# Exploring a minibinder for the ribonuclease P protein

Target, the bacterial ribonuclease P protein component: MKSFSLTKDERILKRTDFIRKSFKVKKRTFPHFSVIIKPNSLGRTRLGLAVGKNTGKAVQRNRIKRLLREFFRRSKDKFPPSRDIIIVVLKGSDPLTYRQVFEELTPLLV

Starting minibinder: QEEEEEDLADVLVFLLENFGGISPKDREALIEALERGDKEKFLRLAKEVFDEEDYEIIKYLANLYWNQ

A model of the two together, with the target as the first chain:
């Protein structure tokens, strides 16, 4: 619920004052990752990583980044073409092996 | 493994809620800027709060949202 305990009359913004654009993206959620997939017009598929500090200390965060980049590199020809693929590492992730990363994310491949 | 189309605004909120190392105050300020449609404030706050690599992802998504 709201973090302020304001009355209706104390709110500066009504529902009609919130202007959210409706723009849809494709999202797939896995046990340790959430993946956002966006078509691009570049003729190549690109990888973006968002890891956050909740996934561990810097060494562990850099390790998961390396595993995800290795997964992308090894699977490049099997991804859908012309996509921006953004992989978000979910908080609470345990250390993973390459095999675990590969098995979990293999559904992204065609 | 569930695949679905989602509003990008909701995706941005999801990222803000799942990133560690962000104070509750900073998280609320970022979400408020997003919901008020204040791109400039959103990006200014995000640059201060996120490390460079995470900020680039937030910026990429924000640009999609606001510059479609």
């Amino acid at each position: 619920m709201k973090s302020f305990s304001l009355t209706k009359d104390e709110r500066i913004l009504k529902r009609t004052d919130f202007i959210r654009k409706s723009f849809k993206v494709k999202k797939r959620t896995f046990p340790h990752f959430s993946v956002i997939i966006k078509p691009n017009s570049l003729g190549r598929t690109r990888l973006g990583l968002a890891v956050g500090k909740n996934t561990g200390k810097a060494v562990q965060r850099n390790r998961i980044k390396r595993l995800l980049r290795e997964f992308f590199r090894r699977s490049k020809d099997k991804f859908p073409p012309s996509r921006d693929i953004i992989i978000v590492v979910l908080k609470g992730s345990d250390p993973l092996t390459y095999r675990q990363v590969f098995e979990e994310l293999t559904p992204l491949l065609v | 493994q569930e695949e679905e189309e989602e509003d990008l605004a909701d995706v941005l909120v999801f990222l803000l809620e799942n990133f560690g190392g962000i104070s509750p105050k900073d998280r609320e300020a970022l979400i408020e800027a997003l919901e008020r449609g204040d791109k400039e404030k959103f990006l200014r706050l995000a640059k201060e709060v996120f490390d460079e690599e995470d900020y680039e992802i937030i910026k990429y998504l924000a640009n999609l949202y606001w510059n479609q």

All structures and binding effects here are model predictions, and experiments might show otherwise.

## 1. How does the binder fare with D7E/Y60K?

Prediction: It ranks far worse, so the starting design remains the current lead. On the binder's strand, E7 keeps the salt bridge to target K24. In helix 4, however, Y60 loses its hydrogen bond to target D84 and its packing against I86. The lysine lands near target R46, where like charges probably repel.

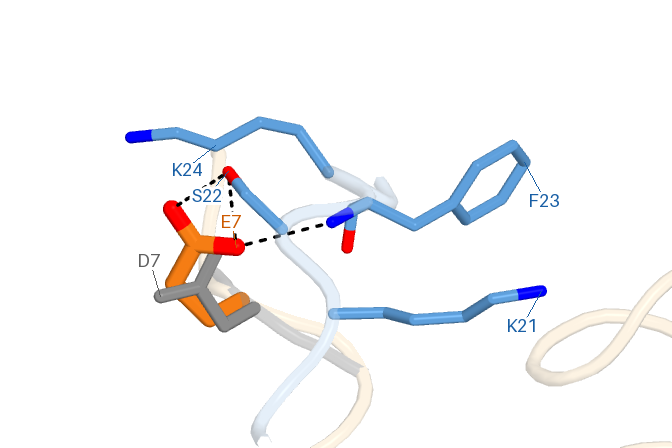
D7E near target S22, F23 and K24, with the old side chain gray, the new one orange and target residues blue. The close-ups each come from a single predicted structure, whose polar contacts are dashed; only those that persist from model to model count as bonds in the text.

## 2. What does D10Q/L15A do in helix 1?

Prediction: Predicted affinity decreases. Glutamine trades a salt bridge to target R20 for contact with T16, while alanine no longer reaches target V88. Either loss could matter.

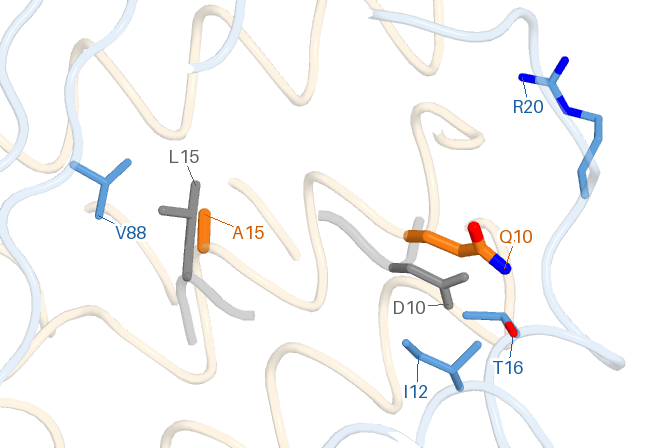
D10Q/L15A with target T16, R20 and V88.

## 3. How does E2S/N18V compare?

Prediction: This variant ranks better and becomes the current lead. Binder position 2 loses its backbone hydrogen bond to target T29 in this model, and V18, like the asparagine before it, only grazes the target. The contacts do not explain the gain.

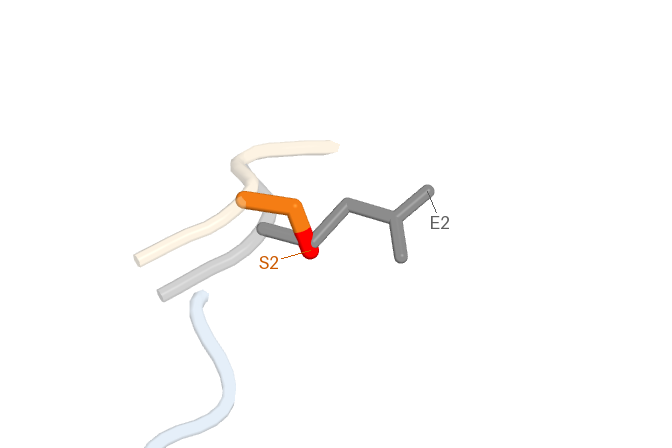
E2S, with no target residue close enough to draw.

## 4. What happens when D7T/F19L is added?

Prediction: Predicted affinity increases greatly, making this the current lead. Binder position 7 exchanges a hydrogen bond to target S22 for packing against K24. In helix 1, L19 keeps the phenylalanine's contacts with target A50 and G52 and adds V51. A branched side chain may fit this shallow patch more closely than a ring, though either mutation could drive the gain.

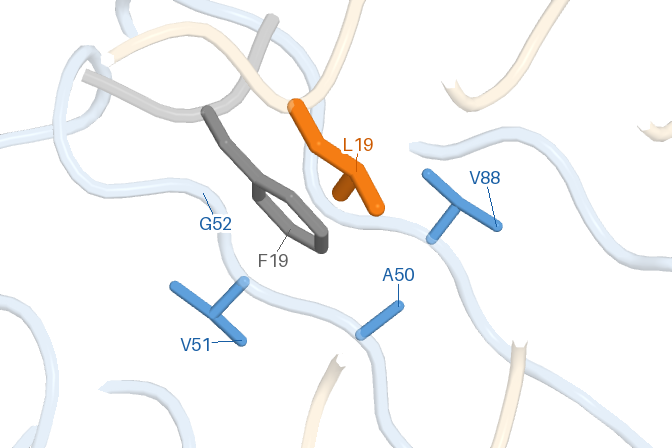
F19L with target A50, V51, G52 and V88.

## 5. How does L8Q/Y65F rank?

Prediction: It ranks far worse. At the start of helix 1, Q8 still touches target F23 but loses the backbone hydrogen bond to it and the contact with V25. A polar amide may suit this hydrophobic spot poorly. Binder position 65 is peripheral with either ring, although removing its hydroxyl could contribute.

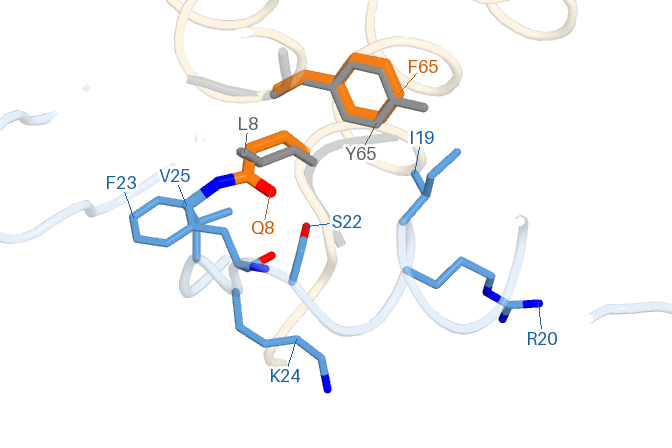
L8Q/Y65F with target I19, R20, S22, F23 and V25.

## 6. What does E5W/E6I do on the strand?

Prediction: Predicted affinity is about the same, and the current lead stays. Tryptophan extends contact from target K24 to V25 and K26. Isoleucine gives up the salt bridge to target K27 but keeps packing against it and still pairs with the V25 backbone. Gains and losses may cancel, or both may be small.

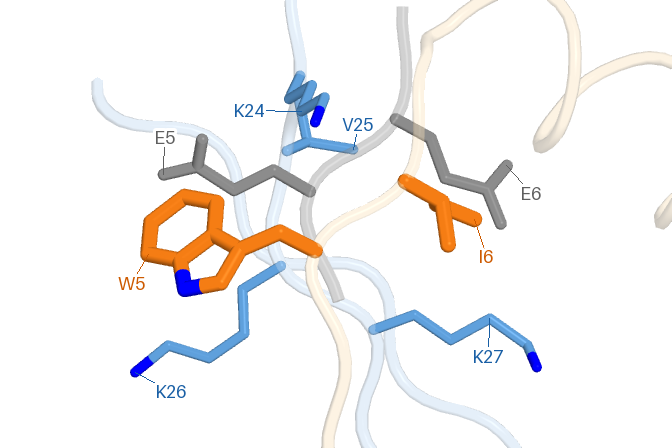
E5W/E6I with target K24, V25, K26 and K27.

## 7. What about E6I/Y65H?

Prediction: The ranking hardly moves. Binder I6 again keeps its backbone pairing without the salt bridge, and H65 loses only glancing contacts with target R20 and S22. With no tryptophan to compensate, this suggests that the charge at position 6 is dispensable.

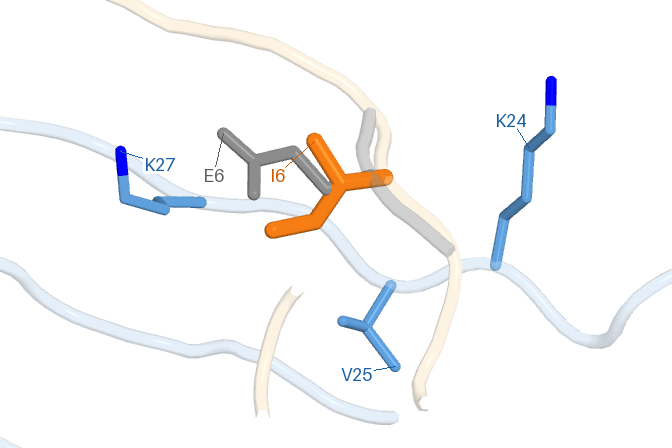
E6I with target K24, V25 and K27.

## 8. What follows from D10Y/E35P?

Prediction: Predicted affinity decreases sharply. Neither binder position holds a steady contact before or after, yet the binder settles differently. Its strand loses contacts with target K24, K26 and T29, while binder V49 and F50 engage target A50, V51 and K53. Proline might distort helix 2, but tyrosine's role cannot be separated.

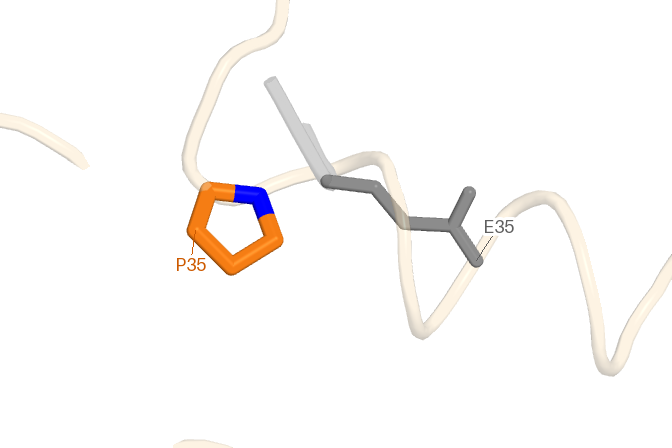
E35P, with the old binder overlaid on the new pose and no target residue near enough to draw.

## 9. How does E28R/D54N fare?

Prediction: It ranks level with the current lead. The charge reversal in helix 2 stays clear of the target. In helix 4, N54 preserves aspartate's hydrogen bond to the backbone of target V51, a job that apparently needs no charge.

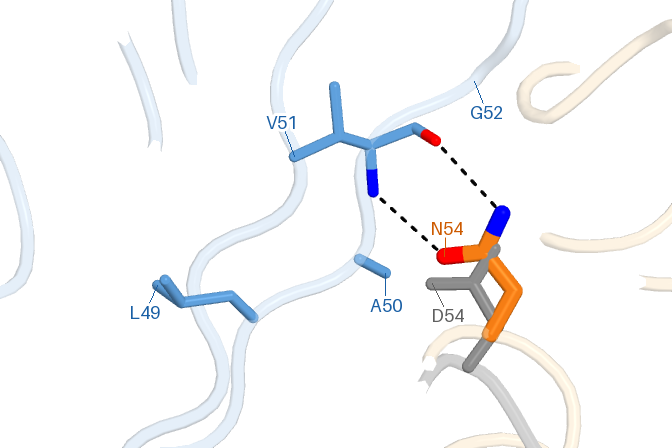
D54N with target L49, A50, V51 and G52.

## 10. What is the effect of D10T/F14W?

Prediction: Predicted affinity is essentially unchanged. Binder T10 only brushes target I19. In helix 1, W14 retains phenylalanine's packing on target K27 and S34 and also reaches V88, so the site seems to accommodate a larger ring without rewarding it.

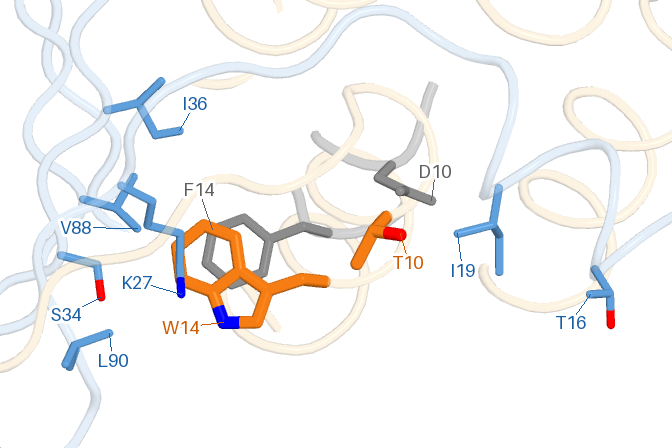
D10T/F14W with target I19, K27, S34 and V88.

## 11. Where does L8P/D54N rank?

Prediction: About even with the current lead. Binder N54 keeps its bond to target V51. Proline, lacking an amide hydrogen, loses the backbone bond to target F23 and also leaves V25. Glutamine lost the same contacts, so those losses alone cannot explain variant 5. Proline may be tolerated because it is nonpolar and suits the start of a helix.

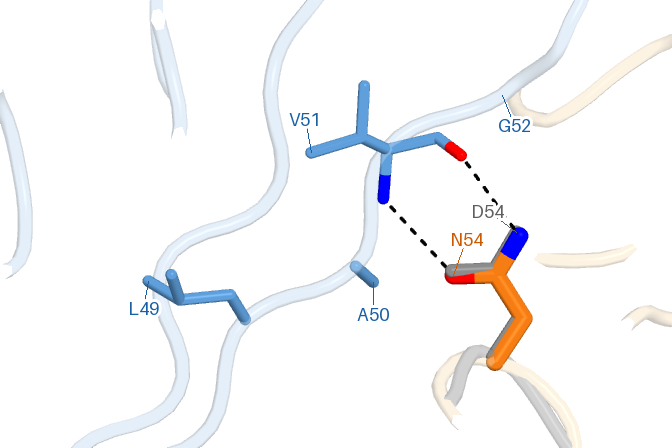
D54N beside target A50, V51 and G52.

## 12. What does L8P/F14E do?

Prediction: This variant ranks far worse. Binder P8 behaves as before, while E14 replaces ring packing on target K27 and S34 with a salt bridge to K27. Binder L61 also loses target I86, and binder Q68 loses F23. Since proline was tolerated in variant 11, F14E is the likelier cause: an ion pair seems a poor substitute for the ring.

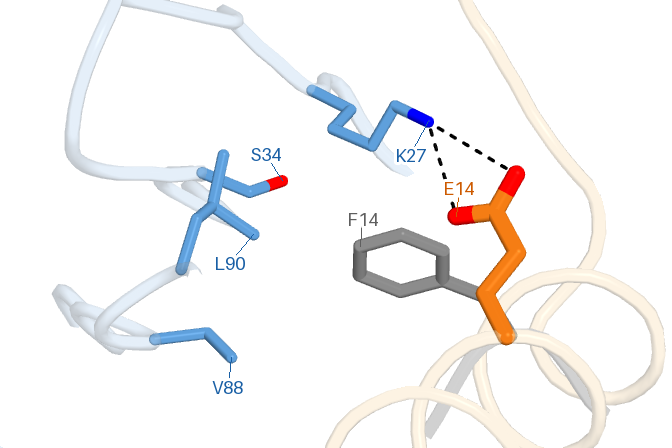
F14E with target K27, S34, V88 and L90.

## 13. How does P24K/D54N compare?

Prediction: There is no clear change in predicted affinity. Binder position 24, in helix 2, has no lasting target contact as proline or lysine, and N54 again bonds to the target V51 backbone.

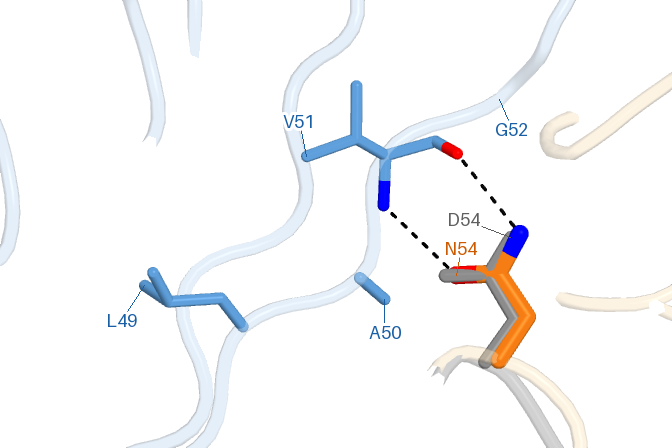
D54N near target L49, V51 and G52.

## 14. What happens with V11A/E35A?

Prediction: Predicted affinity decreases steeply. Shortening V11 in helix 1 removes its packing on target I36, and the binder repositions, losing contacts with target R28, T29 and F30. The valine may be an anchor. However, both variants that replace binder E35 move the binder, so that residue may matter despite lacking a steady target contact.

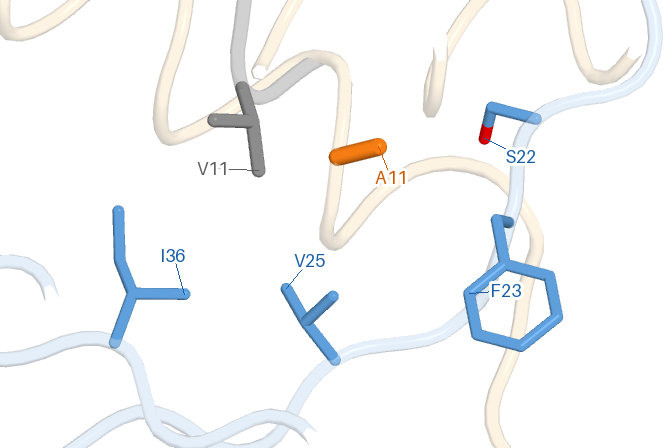
V11A with target F23, V25 and I36.

## 15. How does A9G/L19Y fare?

Prediction: It ranks worse. Binder Y19 keeps target V51 and G52 but loses A50, as does binder I57, although binder D54 now touches it. A ring may again fit less well than leucine. Glycine only skims target R20, but could loosen helix 1.

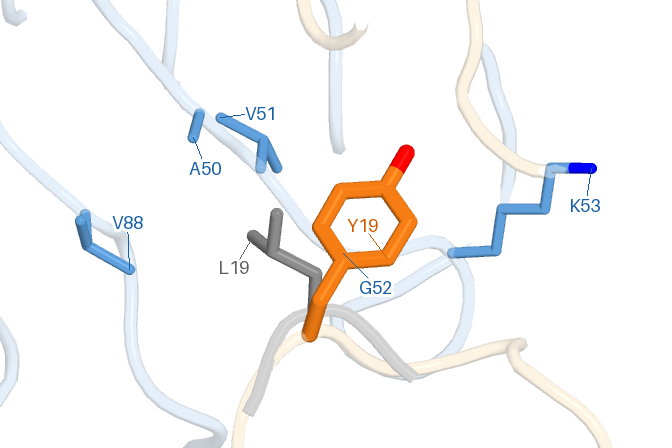
L19Y with target A50, V51 and G52.

## 16. What does F14S/E28L do?

Prediction: Predicted affinity decreases. Serine loses the ring's packing on target S34 and scarcely reaches K27, while binder L28 stays off the interface. Position 28 tolerated arginine, so the missing ring is the more plausible cause.

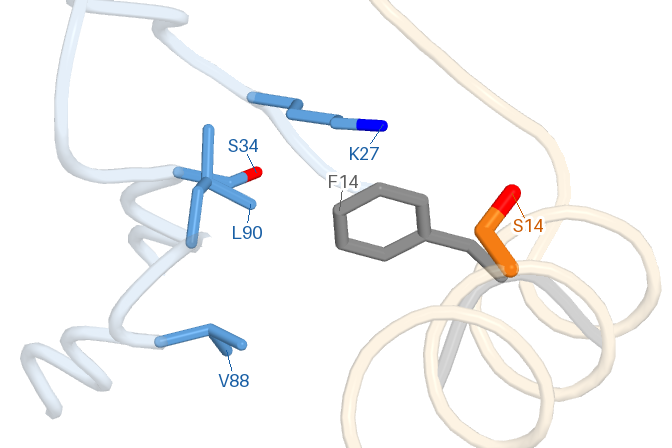
F14S with target K27, S34, V88 and L90.

## What this target wants from a binder

Variant 4 is the best overall. It carries E2S/D7T/N18V/F19L and ranks far better than the starting design.

Final sequence: QSEEEETLADVLVFLLEVLGGISPKDREALIEALERGDKEKFLRLAKEVFDEEDYEIIKYLANLYWNQ

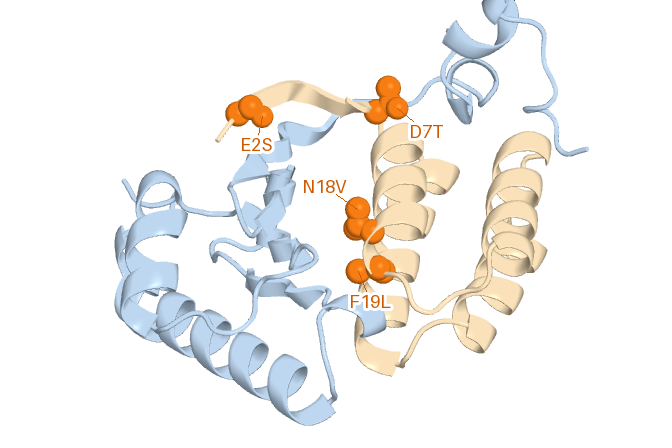
The final complex, with the target pale blue, the binder pale orange and side chains that differ from the start as orange spheres.

The predictions favor an N-terminal strand whose backbone pairs with target V25, K27 and T29. Its glutamates meet target K26 and K27, though binder position 6 also accepts isoleucine. Threonine at position 7 packs against target K24.

In helix 1, they favor hydrophobic side chains: leucine or proline at position 8 against target F23, V11 against I36, an aromatic ring at 14 against K27 and S34, L15 against V88, and L19 along A50 to G52.

In helix 4, they favor keeping Y60 against target D84 and I86, with aspartate or asparagine at 54 for the V51 backbone. Binder E53 forms salt bridges to target K65 and R69, while binder I57 and L61 pack on I86, though these three were never mutated.

The predictions argue against lysine at binder position 60, glutamine at 8, small or acidic residues at 14, tyrosine at 19, shortening V11 or L15, and replacing E35. Because every variant pairs two mutations, these single-position preferences remain inferences.